A nanobody against a putative bacterial 4-hydroxy-4-methyl-2-oxoglutarate aldolase

The surface covered by the binder was largely helical, drawn from segments near both ends of the chain of a putative bacterial 4-hydroxy-4-methyl-2-oxoglutarate aldolase. It mixed acidic and basic side chains with aromatic and aliphatic ones. All structures and binding effects described here were computed, and none was tested by experiment.

Target sequence: MSYDPAYLDRIAEHLYSSVLADILDDHGYRQQVLDHEVRPLYNGAKVAGRAATMLAVEVSKLPDNPYEQLMELLDGIVPGEVVVGAVQSRANAAIWGELLSTHTRAKGGRGVVLDGLSRDSWGIAEMKFPVFARGLSPADSKGRLEVIAIRGTIPVAGVSVSNGDLLLADEDGVVVVPRDVEDEVIRLAFEKVSGEDVMRDILRKGANLRAVFKEHGIL

Starting nanobody, 120 residues: EVQLVESGGGLVQAGGSLRLSCAASGFTISSYKTTWYRQAPGKEREWVAAIFSDGYTMYADSVKGRFTISRDNSKNTVYLQMNSLKPEDTAVYYCNVKVHSGGRLLGTYWGQGTQVTVSS

Predicted complex (target, then binder):
Amino acid sequence: MSYDPAYLDRIAEHLYSSVLADILDDHGYRQQVLDHEVRPLYNGAKVAGRAATMLAVEVSKLPDNPYEQLMELLDGIVPGEVVVGAVQSRANAAIWGELLSTHTRAKGGRGVVLDGLSRDSWGIAEMKFPVFARGLSPADSKGRLEVIAIRGTIPVAGVSVSNGDLLLADEDGVVVVPRDVEDEVIRLAFEKVSGEDVMRDILRKGANLRAVFKEHGIL
Amino acid sequence: EVQLVESGGGLVQAGGSLRLSCAASGFTISSYKTTWYRQAPGKEREWVAAIFSDGYTMYADSVKGRFTISRDNSKNTVYLQMNSLKPEDTAVYYCNVKVHSGGRLLGTYWGQGTQVTVSS
């Protein structure tokens, strides 16, 4: 298990969410894909990294110590991390924006995945910082949402995500890899993508799908 | 123009060694992942070994411990050192470069192949 940028860069560059999901399925981990409504804020956003988790809830007034947990998490970001936020509220308010993206990138954070809303989509797209969210809202979190826990295990868009878990997010969605199978899943994923050129060539030549499945067991 | 040229194939007795070369022109090979594949007569092409831009290497189980992939950046060339060769290693060997940027595959390039024949 590594926070090494070279390891994470190899994953983001060469692997994709669907190959990880397939291998996780084969290992009995069939609940590792975030809800499909969590989408990249701009075309081509892609990131692999270690979850830095935060949990937010709705509030009706500004707390005495606003932003305390959020600031602690973000000031403590280390290279290789992706902020993973769950907002346990349907409030029409953004928990994330361009300034937090600027700070997180400066700390070596690689991106953000939110079961919640973001704002500043044009600024985030211009800086090419990967942010995935359920949607957008111009409304600020001040007096509406508050981060109350960090670096724990949280429910994020239908997946249990623990701090430090490996994730990969691309245009198809977000996949979370449990720590206890990470090394095997990643090894198998690299092997699988190396074999895909062969399968693609066979199918391009018009091979019968029934025959291909019989010989290889996959499509 | 992008080109990959394999060389170093030939006839060798079982237990022997060969070193294959994949020389690249028109781009910097060390910026990308290079993969060696092989294809035996009547069989499908299979991957053998890969070297990533950061120098990380991977091997297929059938060749692990016998083959070594390496790169000489000054010659823009990737090598496959094949030791303890077996008749089962007989195949045409191809190098392949995948050009990625931002996690997106932009292109795939193949060499012409070089024949390796291992006699029993």
């Amino acid at each position: 298990m590594s926070y090494d940028p070279a390891y994470l860069d190899r994953i983001a560059e060469h692997l994709y969410s669907s190959v990880l999901a397939d291998i996780l399925d084969d290992h009995g981990y069939r609940q590792q894909v975030l809800d499909h409504e969590v989408r990249p804020l701009y075309n081509g956003a892609k990131v692999a990294g270690r979850a830095a988790t935060m949990l937010a809830v709705e509030v009706s007034k500004l707390p005495d110590n606003p932003y305390e947990q959020l600031m602690e998490l973000l000031d403590g970001i280390v290279p290789g991390e992706v902020v993973v936020g769950a907002v346990q509220s349907r409030a029409n308010a953004a928990i994330w924006g361009e300034l937090l993206s600027t700070h997180t990138r400066a700390k070596g954070g690689r991106g953000v995945v939110l079961d919640g809303l973001s704002r500043d989509s044009w600024g985030i797209a211009e800086m090419k910082f990967p942010v995935f969210a359920r949607g957008l809202s111009p409304a600020d979190s001040k007096g509406r949402l508050e981060v109350i826990a960090i670096r724990g295990t949280i429910p994020v868009a239908g997946v249990s995500v623990s701090n430090g878990d490996l994730l990969l997010a691309d245009e198809d969605g977000v996949v979370v890899v449990p720590r206890d199978v990470e090394d095997e899943v990643i090894r198998l994923a690299f092997e699988k993508v190396s074999g895909e050129d062969v399968m693609r060539d066979i199918l391009r030549k018009g091979a019968n799908l029934r025959a291909v499945f019989k010989e290889h067991g996959i499509l | 123009e992008v080109q990959l040229v394999e060389s170093g194939g030939g006839l060798v007795q079982a237990g022997g060694s060969l070193r294959l070369s994949c020389a690249a022109s028109g781009f910097t090979i060390s910026s990308y992942k290079t993969t060696w594949y092989r294809q035996a007569p009547g069989k499908e092409r299979e991957w053998v070994a890969a070297i990533f831009s950061d120098g990380y290497t991977m091997y297929a189980d059938s060749v692990k411990g016998r083959f070594t992939i390496s790169r000489d950046n000054s010659k823009n060339t990737v090598y496959l050192q094949m030791n303890s060769l077996k008749p089962e290693d007989t195949a045409v060997y191809y190098c392949n470069v995948k050009v990625h940027s931002g996690g997106r595959l932009l292109g795939t390039y193949w060499g012409q192949g070089t024949q390796v024949t291992v006699s029993s």

Residues are numbered sequentially along each chain, not by an antibody scheme. Each variant was made from and compared with the best design so far, called the parent.

Asp54Tyr with Thr108Leu left the predicted hold on the target far looser. In the parent, Asp54 of the CDR2 loop lay against target Ala6 and Arg10 and formed a salt bridge with the arginine, whereas Thr108 in CDR3 had no steady partner. The variant could not be placed reliably on the target. Loss of the charge pair was a plausible cause, although the two changes were not separated.

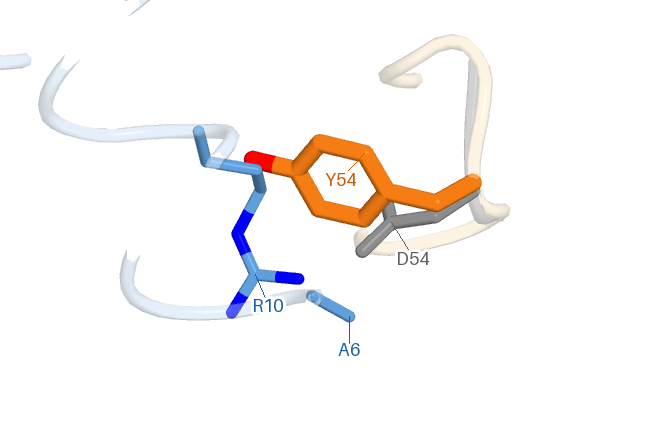
Asp54Tyr is laid onto the parent's pose, with the old side chain gray, the new one orange, and target Ala6 and Arg10 blue. In every panel, a dashed line is a polar contact in that particular model; the description keeps to bonds found in a majority of the models.

Swapping in Met58Asn and His100Arg gave a much weaker predicted binder, with no dependable binding geometry. Met58 in CDR2 had rested on target Phe190, and His100 in CDR3 on target Glu13 and His14. A short polar amide is a poor substitute for methionine beside a phenyl ring, and arginine lacks the compact ring of histidine, so either change could have contributed.

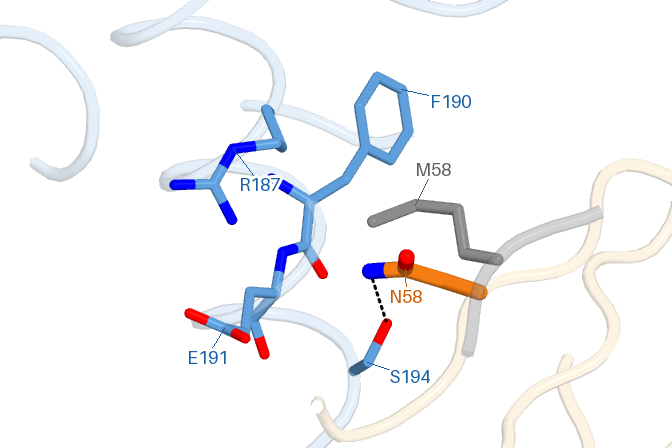
Met58Asn is shown with target Arg187, Phe190, Glu191 and Ser194.

With Asp54Val and Gly103Asn applied, modeled binding was sharply reduced. No convincing complex emerged. Valine could not keep the salt bridge to target Arg10. Gly103 in CDR3 had hydrogen-bonded through its backbone to target Glu13 and Lys46, and adding a side chain may have disturbed that close approach.

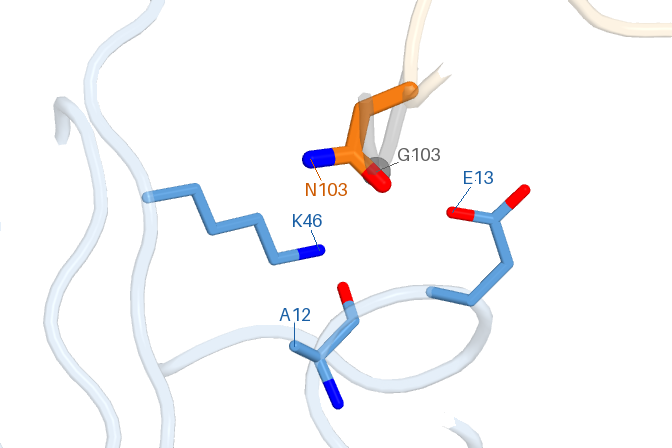
Gly103Asn is laid onto the parent's pose near target Ala12, Glu13 and Lys46.

His100Phe with Thr108Asp greatly loosened the computed hold and left the binder's position uncertain. Phenylalanine kept a ring where histidine had met target Glu13 and His14, but offered these polar residues no hydrogen-bonding group. Aspartate added a negative charge at a previously unengaged position, possibly too near target Asp197.

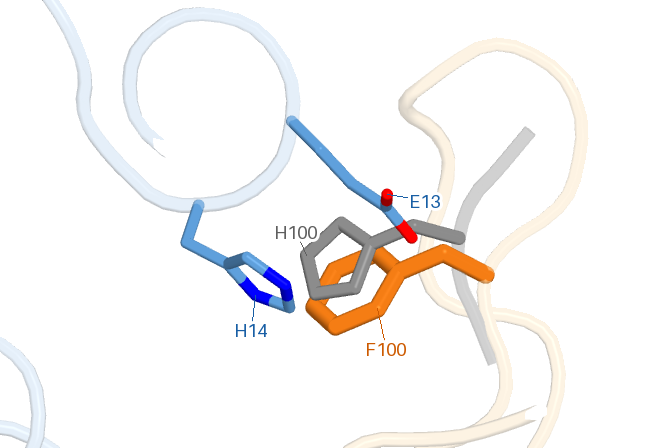
His100Phe is shown with target Glu13 and His14.

Introducing Gly102Ser and Gly103Gln made the nanobody a far weaker binder in the prediction. Gly102 had only grazed target Glu13 and Lys46, while the backbone of Gly103 had bonded to both. The variant had no reliable pose. Glycine permits backbone angles that other residues adopt with difficulty, so the loop may have needed one or both glycines for its shape.

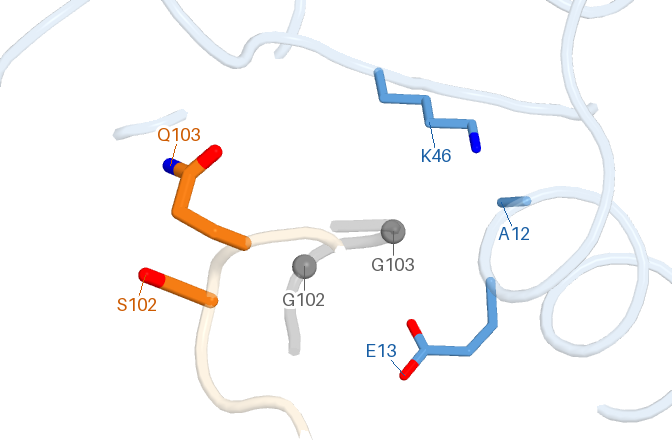
Gly102Ser and Gly103Gln are laid onto the parent's pose beside target Ala12, Glu13 and Lys46.

With Leu105Ile alone, predicted binding was reduced. Neither side chain made steady contact with the target, yet other parts of CDR3 were affected. His100 lost its packing against target His14, Gly103 lost its backbone hydrogen bonds to target Glu13 and Lys46, and Lys98 came near the like charge of target Arg200. Isoleucine branches closer to the backbone than leucine does, which may have reshaped the loop.

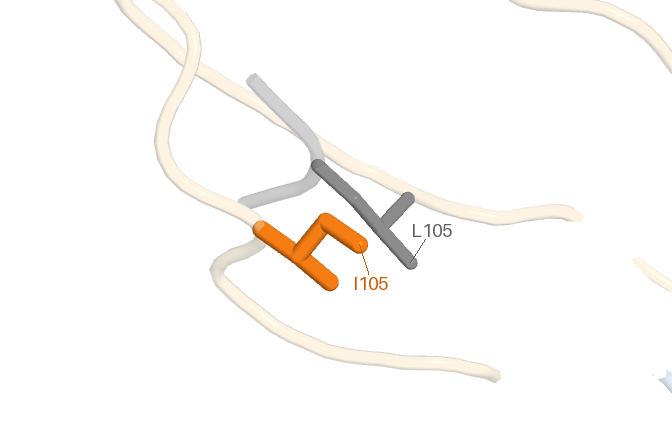
Leu105Ile is shown with no target residue close enough to be drawn.

Lys33Arg with Tyr56Gln left the modeled grip much looser, and no trustworthy complex was found. Lys33 in CDR1 had lain against target His14, and Tyr56 in CDR2 against target Arg10. The first change kept the charge but enlarged the group carrying it, and the second removed an aromatic face well suited to arginine. Crowding, lost packing or both could have been responsible.

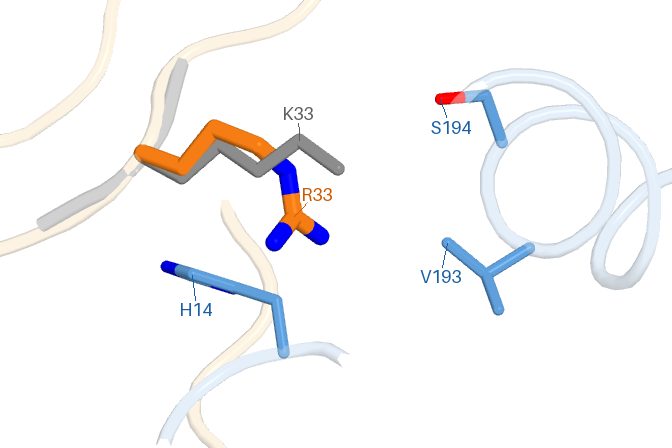
Lys33Arg is laid onto the parent's pose near target His14, Val193 and Ser194.

Swapping in Ser101Gly produced a nanobody expected to bind about as well as the parent. At this CDR3 position both residues merely brushed target Glu13, suggesting that the serine hydroxyl contributed little. Elsewhere, binder Asp54 lost its packing against target Arg10, though not its salt bridge. The change was not kept.

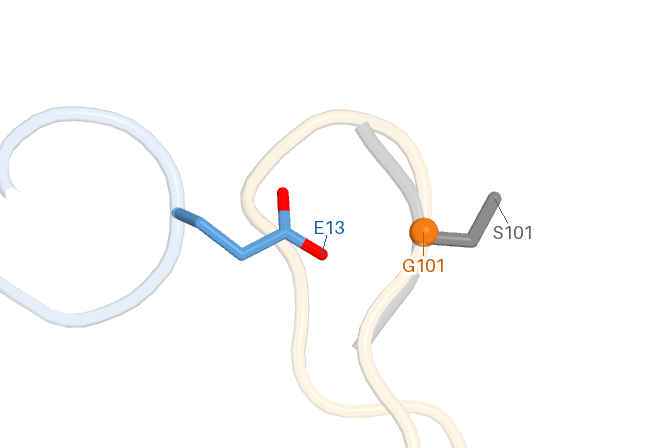
Ser101Gly is shown with target Glu13.

With Met58Asn applied by itself, computed binding fell steeply. The methionine had covered target Phe190, and with asparagine in its place the binder had no well-defined pose. This pointed to a need for nonpolar surface against that ring. It was also enough to account for the earlier result with His100Arg, whose own effect remained unknown.

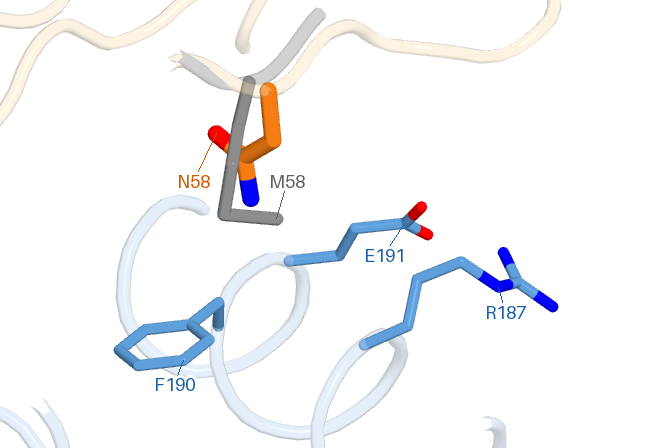
Met58Asn is shown with target Arg187, Phe190 and Glu191.

Thr108Ser left the predicted hold tighter. Threonine had made no steady contact, whereas serine, smaller by a methyl group, lightly touched target Asp197. Binder Asp54 again lost its packing against target Arg10. These small differences did not clearly explain the gain. The variant replaced the starting design as the parent.

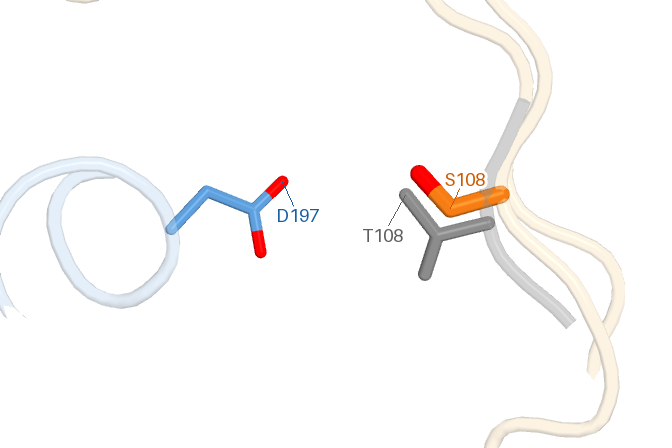
Thr108Ser is shown with target Asp197.

Swapping in Lys98Met and Leu105Ile gave a far weaker modeled binder, whose place on the target was uncertain. Lys98 in CDR3 had formed a salt bridge with target Asp197. Methionine has a similar unbranched shape but no charge, so it could not preserve that pairing. Because Leu105Ile had been unfavorable by itself, the loss could not be assigned to the missing charge alone.

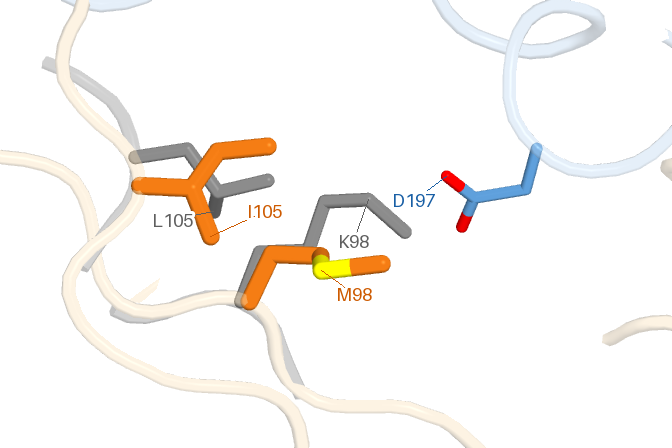
Lys98Met and Leu105Ile are laid onto the parent's pose with target Asp197.

With Met58Ile and His100Tyr applied, predicted binding was enhanced. Methionine had touched target Phe190 and Glu191 in this parent, and isoleucine kept the nonpolar contact with Phe190. Tyrosine lay against target Glu13 and His14 as histidine had and, unlike phenylalanine, combined a ring with a polar group. Binder Tyr37 and Tyr56 also gained packing against target Val198 and Phe190, respectively, although binder Lys64 approached the like charge of target Arg187. Neither change could be credited alone, and both were carried forward.

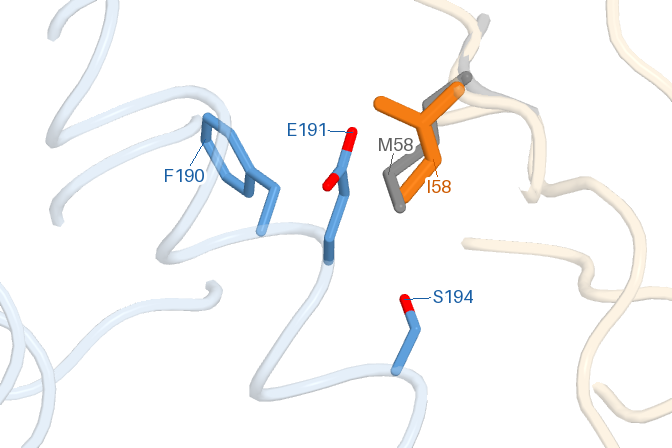
Met58Ile is shown with target Phe190, Glu191 and Ser194.

Ser101Arg with Leu106Val tightened the computed hold. Ser101 had grazed target Glu13, but arginine found no lasting partner, and neither residue at position 106 steadily engaged the target. The contacts therefore did not explain the gain, which may have arisen from the shape or charge of CDR3. Both changes passed into the parent.

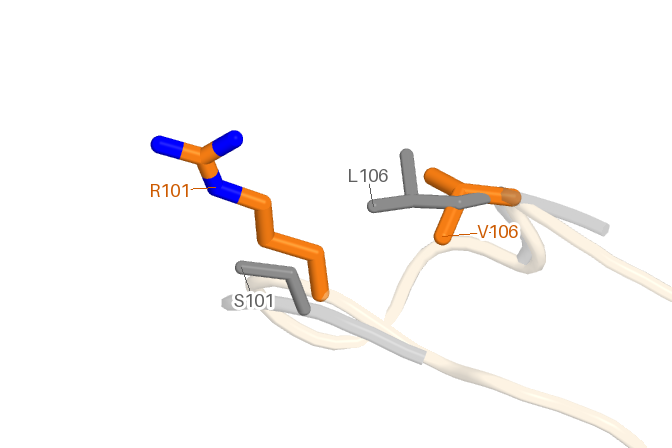
Ser101Arg and Leu106Val are shown with no target residue close enough to be drawn.

Introducing Lys98Met and Leu105Ile into this parent again yielded a much weaker predicted binder, with no convincing complex. Lys98 had still been paired with target Asp197. The changes acquired in the meantime evidently could not offset removal of that charge together with the altered branching at position 105.

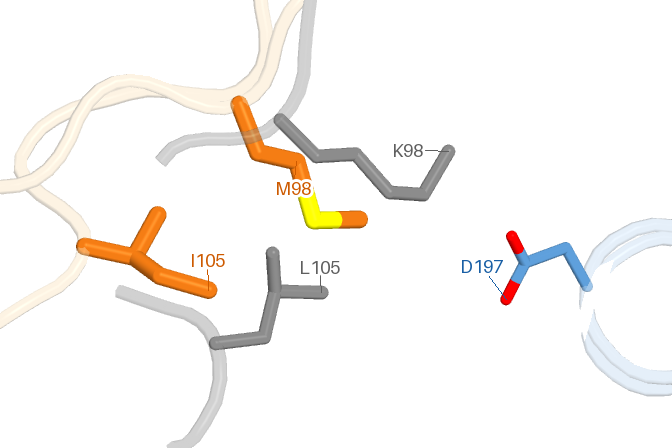
Leu105Ile and Lys98Met are laid onto the parent's pose with target Asp197.

With Asp54Leu and Tyr56Lys applied, modeled binding was greatly reduced, and the nanobody could not be positioned with confidence. Asp54 had touched target Ala6 and paired with target Arg10, while Tyr56 had rested on target Arg10 and Phe190. The changes removed both the acid and the ring and put a positive charge where it might repel the arginine. The parent was retained.

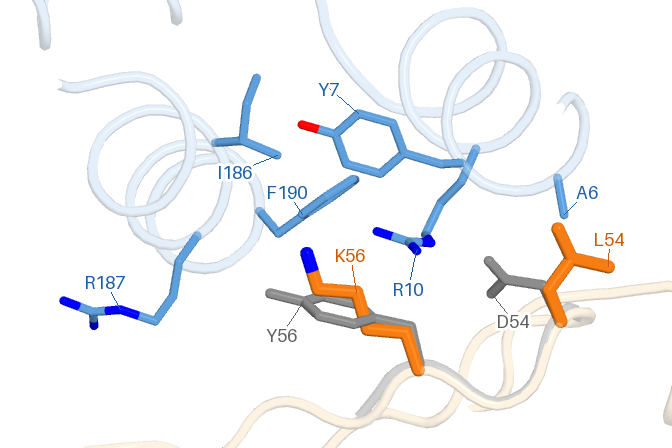
Asp54Leu and Tyr56Lys are laid onto the parent's pose near target Ala6, Tyr7, Arg10, Ile186, Arg187 and Phe190.

The best design overall carried Met58Ile, His100Tyr, Ser101Arg, Leu106Val and Thr108Ser. It was predicted to bind far better than the starting nanobody, and its interface was modeled with confidence.

Final nanobody: EVQLVESGGGLVQAGGSLRLSCAASGFTISSYKTTWYRQAPGKEREWVAAIFSDGYTIYADSVKGRFTISRDNSKNTVYLQMNSLKPEDTAVYYCNVKVYRGGRLVGSYWGQGTQVTVSS

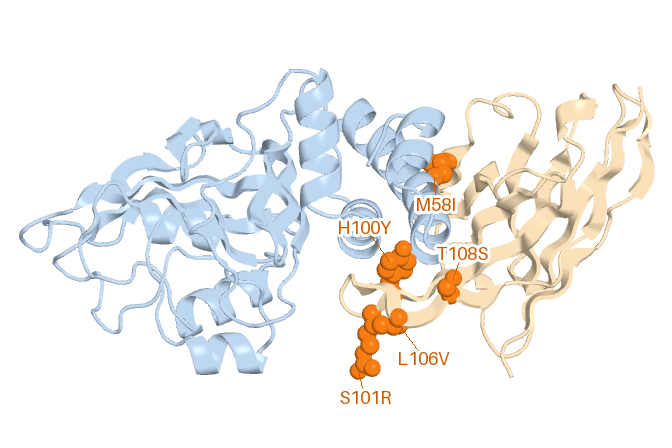
The whole final complex is shown with the target pale blue, the binder pale orange, and the side chains that differ from the start as orange spheres.

The predictions favored a binder that combined two salt bridges with aromatic and aliphatic packing. An acid at position 54 met target Arg10, and a lysine at 98 met target Asp197. Every variant lacking either fared far worse, although each also carried a second change. Position 58 called for a nonpolar side chain against target Phe190, with the binder's Phe52 and Tyr56 rings spanning that residue and target Arg10. Binder Lys33 lay on target His14, and the framework residues Tyr37, Glu44 and Trp47, never varied, covered the target's helical surface from Glu191 to Ile202.

In CDR3 the predictions favored a ring with a polar group at 100, beside target Glu13 and His14, glycine at 103, whose backbone bonded to target Lys46, and serine at 108. The clearest things to avoid, each tested alone, were asparagine at 58 and isoleucine at 105. Paired changes also argued, less directly, against neutralizing positions 54 or 98, removing the ring at 56, or adding side chains to the glycines at 102 and 103.